Changing a minibinder against the acetyltransferase YpeA

Target, bacterial acetyltransferase YpeA: MTTDFQPIQDDDVAQVVKLWHSCDLTRPWNPPGEDIAQLRAHPTAEILVARNANACVASVAVGYDGHRGWAYYVATDPAFRNRGLGRAAMRAAEGWLTVRGVAKIQLMVRESNAAVIGFYGGLGYKDSGVRVLQKWLSPERARLCAEGTNGH

Starting binder, 89 residues: SRFEIVEVGERKAEREVAALAARPELEVAAMRRSYRGADILQVHAFRRDPRSPSRAGELIGSLYYDYNTRRAVIYGPELIELLLAALRR

Co-folded model of the target and the binder:
């Protein structure tokens, strides 16, 4: 198994959706096909993937918004847990940003997810001490979110 | 981009997802998740690649069924065409 992370290619897209599905990272208000297309079209974003045979076994979406680096969609195939893939994904995202001169990487984790908070703590990530506030600008997406998941 | 919303009972929604999964030209990933009071069947449909059967082909669409509201959200024009009429019957 390789821990090499490379830019997503066209024939990886379906495999990445399968990976995100198995990691419970897909939501009605963020259709994964559209999110992948938008990330791939954005000039300072990339989806980095690790492959094993015919599958994508890990991913990270990394981007630079003109101020900070951000990571999203950090996924590790549940069948490949405890093989350092999550650490390797974050090292790849950090490297992608470092060569572009970005000084800080940020990400968001729900306060209730102690295991994931612990994982990032072990990689040197710290609580920034800020609240993330949000507002839907798309009424259609707001309706999908209001159907009872993470909107409130 | 394009999606449709349909009110549908859970038995019918599950039957139509099972029928979708039975189509030999498709690979369907389905998972039921409950969180924070929501109870969602998440479904992604892929075109099966006959040259590489262990590898998913193109994603043709997705369906999310909320067991609490009894609504299905269907993404993708091809999946909408396959499911919408059946779910409305």
């Amino acid at each position: 198994m390789t821990t090499d992370f490379q830019p997503i290619q066209d024939d990886d897209v379906a495999q990445v959706v399968k990976l995100w599905h198995s990691c419970d990272l897909t939501r009605p208000w963020n259709p994964p096909g559209e999110d992948i297309a938008q990330l791939r079209a954005h000039p300072t974003a990339e989806i980095l993937v690790a492959r094993n045979a015919n599958a994508c076994v890990a991913s990270v979406a990394v981007g630079y918004d003109g101020h900070r680096g951000w990571a999203y969609y950090v996924a590790t195939d549940p069948a490949f847990r405890n093989r350092g893939l999550g650490r390797a994904a974050m090292r790849a995202a950090e490297g992608w940003l470092t060569v572009r001169g970005v000084a800080k990487i940020q990400l968001m984790v729900r306060e209730s997810n102690a295991a994931v908070i612990g994982f990032y703590g072990g990689l040197g990530y710290k609580d920034s001490g800020v609240r993330v506030l949000q507002k839907w600008l798309s009424p259609e997406r707001a309706r999908l979110c209001a159907e009872g998941t993470n909107g409130h | 981009s394009r999606f449709e919303i349909v009110e549908v009972g859970e038995r019918k929604a599950e039957r139509e997802v099972a029928a979708l999964a039975a189509r030999p030209e498709l690979e369907v990933a389905a998972m039921r998740r409950s969180y924070r009071g929501a109870d969602i069947l998440q479904v992604h449909a892929f075109r099966r690649d006959p040259r590489s059967p262990s590898r998913a082909g193109e994603l043709i669409g997705s369906l999310y069924y909320d067991y609490n509201t009894r609504r299905a959200v269907i993404y993708g024009p091809e999946l909408i065409e396959l499911l919408l009429a059946a779910l409305r019957r």

The site centred on a target helix bearing Ala14, Gln15, Val17, Lys18, His21 and Ser22, and on the following loop, which includes Asp24, Thr26, Arg27, Pro28 and Trp29. The target's Asp11, Asp12 and Asn54 lay at one end, and a helix bearing Glu140, Leu144 and Glu147 at the other. The binder met this surface with several strands and their adjoining loops. Every structure and binding outcome here comes from computation, with nothing measured.

Step 1. Arg51Ala left the modelled interaction essentially unchanged. Neither arginine nor alanine made a lasting target contact from this binder loop position, so the long charged side chain appeared dispensable. The starting design remained the best design so far.

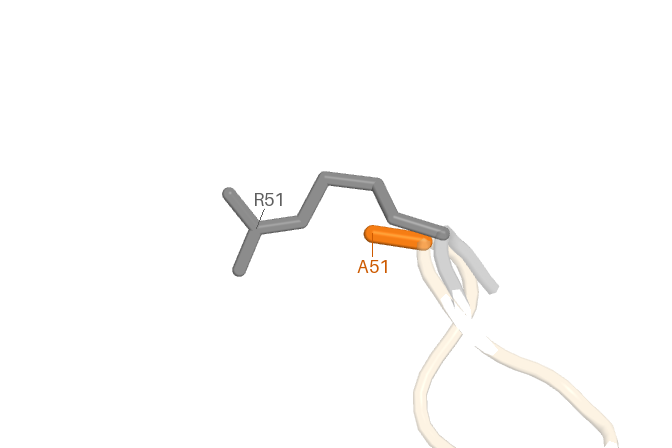
Arg51Ala has no target residue near enough to draw; close-ups show the old side chain in gray, the new one in orange and target residues in blue. Here and below, any dashes link polar atoms that lie close in one sampled model; the text follows the consensus of the predictions, so the two can differ.

Step 2. With Ser1Tyr, the modelled interaction got weaker. The backbone of the binder's first residue had hydrogen-bonded to target Glu34, whereas tyrosine found no stable partner. Binder Phe3 also left target Glu140, while binder Arg2 and Glu4 formed salt bridges with target Glu140 and Arg143, respectively. The bulky ring may have shifted this end of the chain, and the change was dropped.

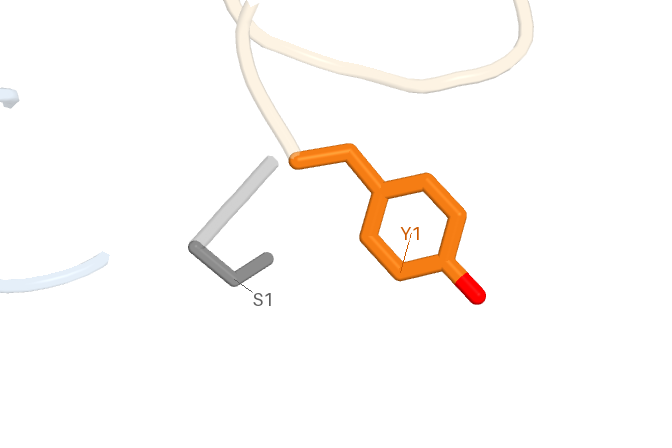
Ser1Tyr is shown with the old binder overlaid on the new pose and no target residue within drawing range.

Step 3. Gln42Lys and Arg55Pro together made the modelled interaction much weaker, and the binder could no longer be placed reliably. Gln42, in the binder's third strand, had hydrogen-bonded to target Asp24 and Thr26. Arg55, in a binder loop, had formed a salt bridge with target Asp12, hydrogen-bonded to the backbone of Asp11 and Asn54, and rested against Gln15 and Asn54. This step could not separate the effects of the changes, and neither was kept.

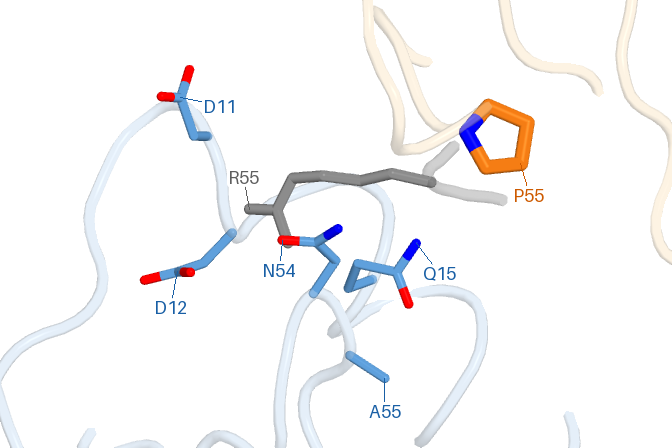
Arg55Pro is shown with target Asp11, Asp12, Gln15, Asn54 and Ala55.

Step 4. Arg55Pro alone also gave a much weaker modelled interaction, again with an uncertain pose, and was discarded. It was therefore sufficient for a loss like that in step 3. Proline lacks the reach, charge and hydrogen-bond donors that suited arginine to the target's acidic patch, and it may also have distorted the loop.

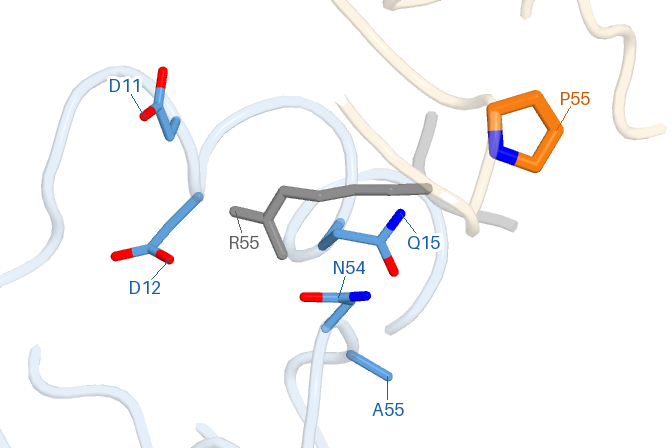
Arg55Pro appears beside target Asp11, Asp12, Gln15, Asn54 and Ala55.

Step 5. Met31Lys strengthened the modelled interaction. Methionine, in the binder's second strand, had lain against target His21 and Ser22. Lysine instead hydrogen-bonded to the Ser22 backbone and formed a salt bridge with Asp24. A positive tip probably suited this polar end of the helix better than a nonpolar one. Meanwhile, binder His44 switched its hydrogen bond from target Thr26 to His21, and binder Arg71 lost its salt bridge with target Glu147. This became the best design so far, and Lys31 was carried forward.

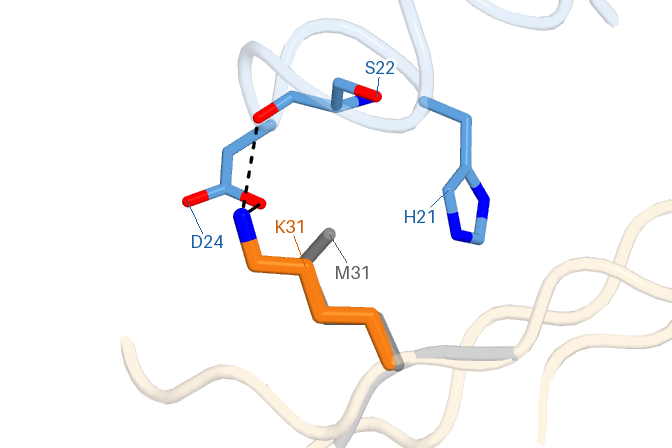
Met31Lys is shown with target His21, Ser22 and Asp24.

Step 6. The modelled interaction got much weaker with Arg55Asp and Ala56Gly. Binder Arg55 had been forming salt bridges with target Asp11 and Asp12, but aspartate only grazed Gln15. The backbone hydrogen bond from binder position 56 moved from target Gln15 to Lys18. A negative charge near the acidic patch and a looser loop were both plausible causes, and the pair was set aside.

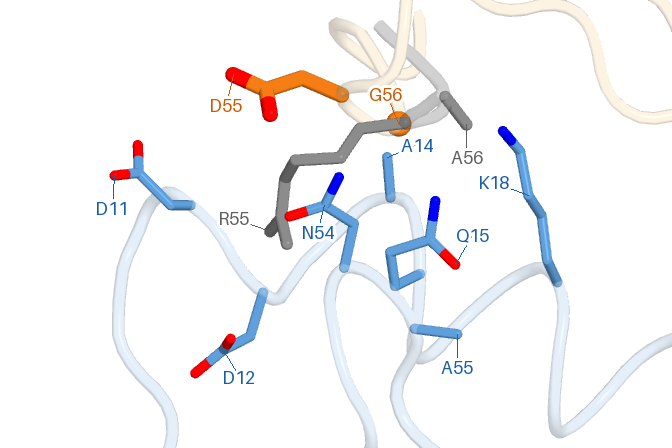
Arg55Asp and Ala56Gly are shown with target residues including Asp11, Asp12, Gln15, Lys18 and Asn54.

Step 7. Arg36Glu with Arg55Asn weakened the modelled interaction. In a binder loop, Arg36 had paired with target Glu147 while sitting near the like-charged Arg110. Glutamate turned that proximity into a salt bridge with Arg110. Asn55, however, held none of arginine's contacts, and binder Ser54 lost its hydrogen bond to target Asn54. These losses may have outweighed the better charge match, though neither change was isolated. Both were dropped.

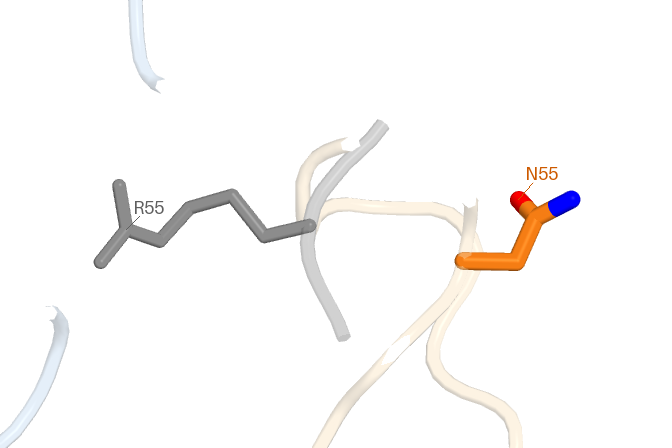
Arg55Asn is shown with the old binder overlaid on the new pose and no target residue near enough to draw.

Step 8. Arg33Lys and Leu59Val produced a weaker modelled interaction and were not kept. From the binder's second strand, Arg33 had hydrogen-bonded to the backbone of target Asp24 and Thr26, despite the nearby positive Arg27. Lysine formed a salt bridge with Asp24 but gave up those bonds, perhaps because its single amine cannot span acceptors as arginine's broad tip can. Val59, in a binder loop, kept leucine's contact with target Val17 and added Ala14. The contacts pointed toward position 33, without establishing it as the cause.

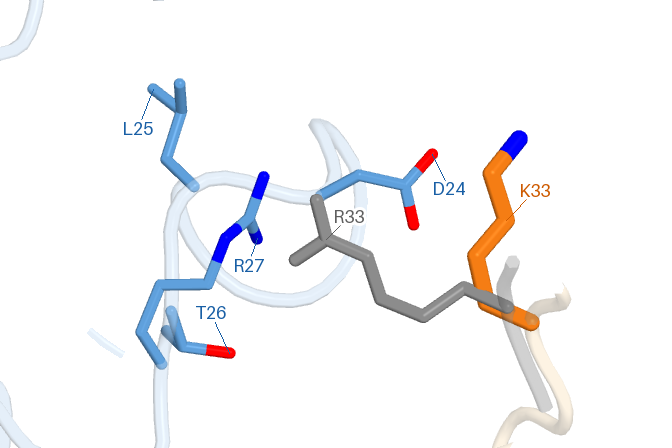
Arg33Lys is shown with target Asp24, Leu25, Thr26 and Arg27.

Step 9. After Ala56Gly alone, the modelled interaction was much weaker. The backbone of binder Ala56 had hydrogen-bonded to target Gln15, while glycine only brushed Ala14, Gln15 and Lys18. Neighbouring Arg55 traded its packing against Gln15 for a backbone hydrogen bond. Glycine's flexibility may have unsettled the loop that presents this arginine. Alanine stayed, and the result meant that the loss in step 6 could not be assigned to aspartate alone.

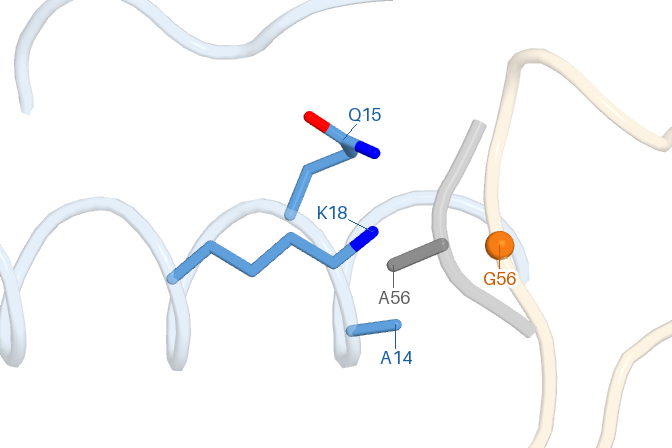
Ala56Gly is shown with target Ala14, Gln15 and Lys18.

Step 10. Gln42Lys by itself made the modelled interaction weaker. Binder Gln42 had rested against target His21 and hydrogen-bonded to its backbone and to Thr26. Lysine bonded to the Thr26 backbone but lost His21 and brought a positive charge close to target Arg27. A neutral amide, able to both donate and accept hydrogen bonds, seemed the better fit, and glutamine was retained.

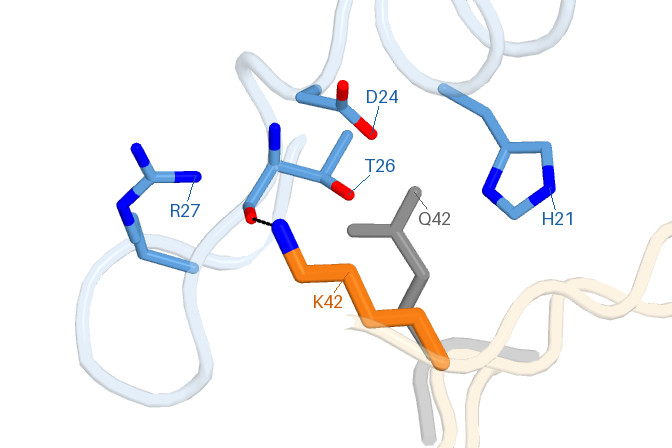
Gln42Lys is shown with target His21, Asp24, Thr26 and Arg27.

Step 11. Arg36Lys made no appreciable difference to the modelled interaction. Lysine remained near the like-charged target Arg110 and lost the salt bridge to Glu147, which binder Arg71 took up. That exchange may explain the even result. The best design so far kept Arg36.

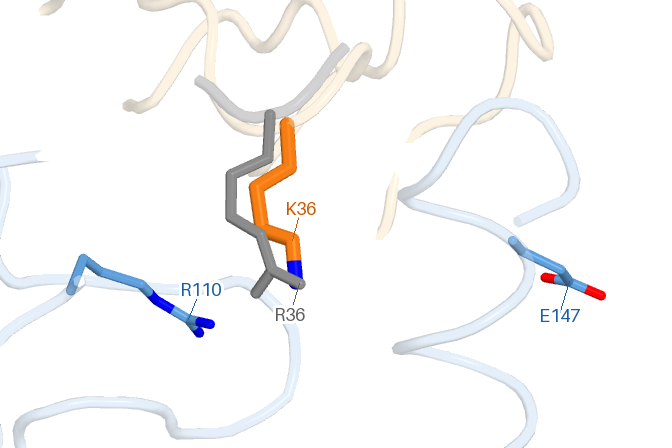
Arg36Lys is shown with target Arg110 and Glu147.

Step 12. The modelled interaction held about level with Arg71Ser. In the binder's fifth strand, Arg71 had only skimmed target Arg143, and serine made no persistent contact. The arginine's occasional pairing with target Glu147 therefore seemed to matter little. The change was not adopted.

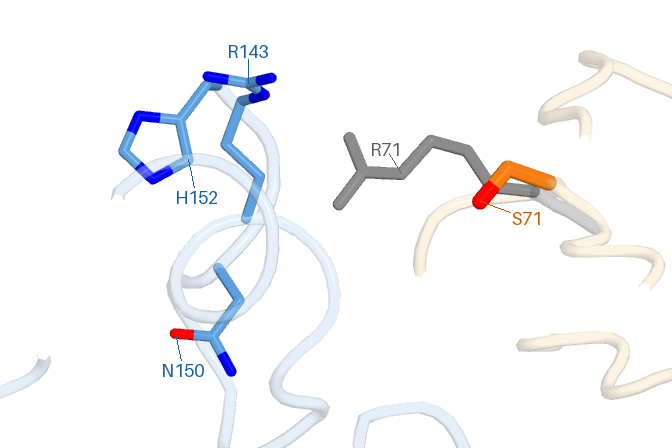
Arg71Ser is shown with target Arg143, Asn150 and His152.

Step 13. With Ile5Leu and Tyr35Leu, the modelled interaction got stronger. In the binder's first strand, Ile5 had packed against target Leu144, which Leu5 hardly reached. In the second strand, Leu35 kept tyrosine's contacts with target Arg27 and Trp29 and added Pro28. Binder Arg36 also settled against target Trp29, and binder Tyr64 gained a hydrogen bond to target Thr26. The smaller leucine at 35 may have allowed a closer fit along this loop, but neither change was tested alone. Both joined Lys31 in the new best design so far.

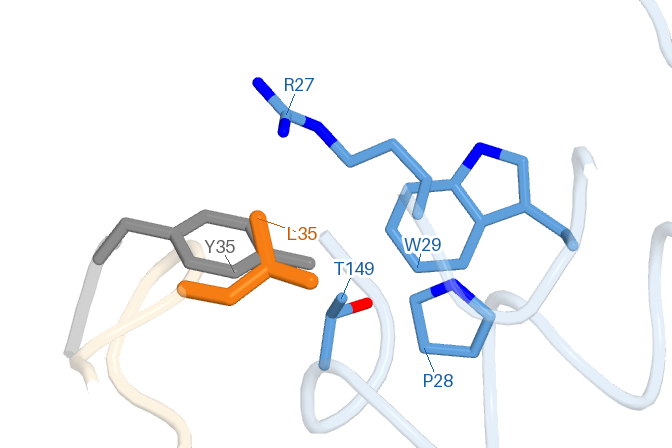
Tyr35Leu is shown with target Arg27, Pro28, Trp29 and Thr149.

Step 14. His44Gln and Ser62Pro left the modelled interaction much weaker. His44, in the binder's third strand, had nestled among target Val17, His21, Thr26 and Pro32 and hydrogen-bonded to His21. Glutamine kept only the packing against Val17 and His21. Position 62, in the fourth strand, was marginally in touch with target Pro32 before and after, but proline lacks the backbone NH used in strand pairing and could have disturbed the sheet. Farther away, binder Ser1 lost target Glu34, and Phe3 lost Glu140 and Leu144. Either change could have contributed, and neither was kept.

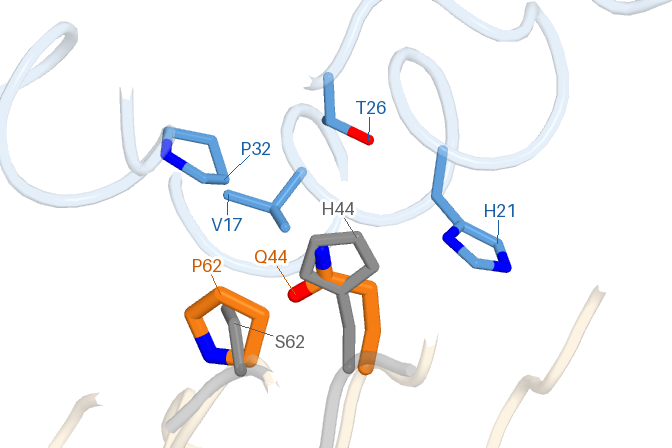
His44Gln and Ser62Pro are shown with target Val17, His21, Thr26 and Pro32.

Step 15. Gln42Arg with Arg55Ala greatly weakened the modelled interaction and left no dependable pose. The changes removed the binder amide that bonded to target His21, Asp24 and Thr26, along with the arginine that paired with Asp11 and Asp12. The loss agreed with steps 4 and 10, although each change's share was unknown. Both were discarded.

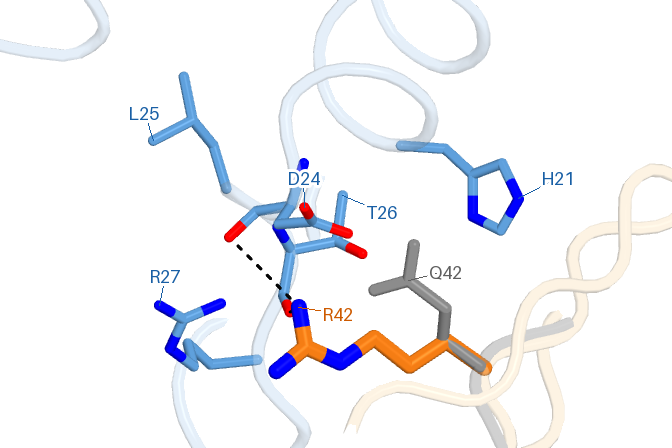
Gln42Arg is shown with target His21, Asp24, Leu25, Thr26 and Arg27.

Step 16. Ser62Gly left the modelled interaction about where it was and was not adopted. Serine's faint contact with target Pro32 disappeared, and small gains and losses elsewhere seemed to cancel. The loss in step 14 was thus more likely due to proline or the missing histidine than to removal of serine's side chain.

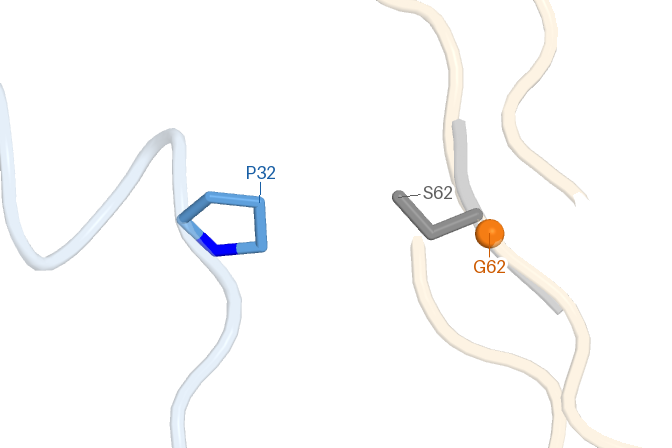
Ser62Gly is shown with target Pro32.

The best design overall came from step 13 and carried Ile5Leu, Met31Lys and Tyr35Leu. Its modelled interaction was much stronger than that of the start, with a confidently predicted interface.

Final binder: SRFELVEVGERKAEREVAALAARPELEVAAKRRSLRGADILQVHAFRRDPRSPSRAGELIGSLYYDYNTRRAVIYGPELIELLLAALRR

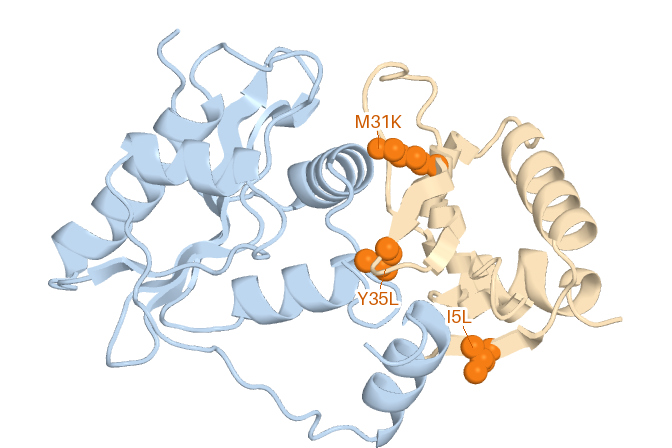
The whole final complex is shown with the target in pale blue, the binder in pale orange and side chains that differ from the start as orange spheres.

The predictions favored a binder with Arg55 reaching the target's Asp11 and Asp12, and Ala56 beside it bonding to Gln15. Around target Ser22, Asp24 and Thr26, they favored positive Lys31 and the neutral amide of Gln42. Paired changes gave less direct support to arginine at 33, histidine at 44, and leucines at 5 and 35, the latter lying along target Arg27, Pro28 and Trp29. Binder Phe3, Phe46, Val73 and Tyr75 supplied further packing, but were never varied. Binder positions 36, 51, 62 and 71 each tolerated a single change. The predictions argued against losing Arg55, glycine at 56, a positive charge at 42 and tyrosine at 1, and suggested caution with proline in the fourth strand.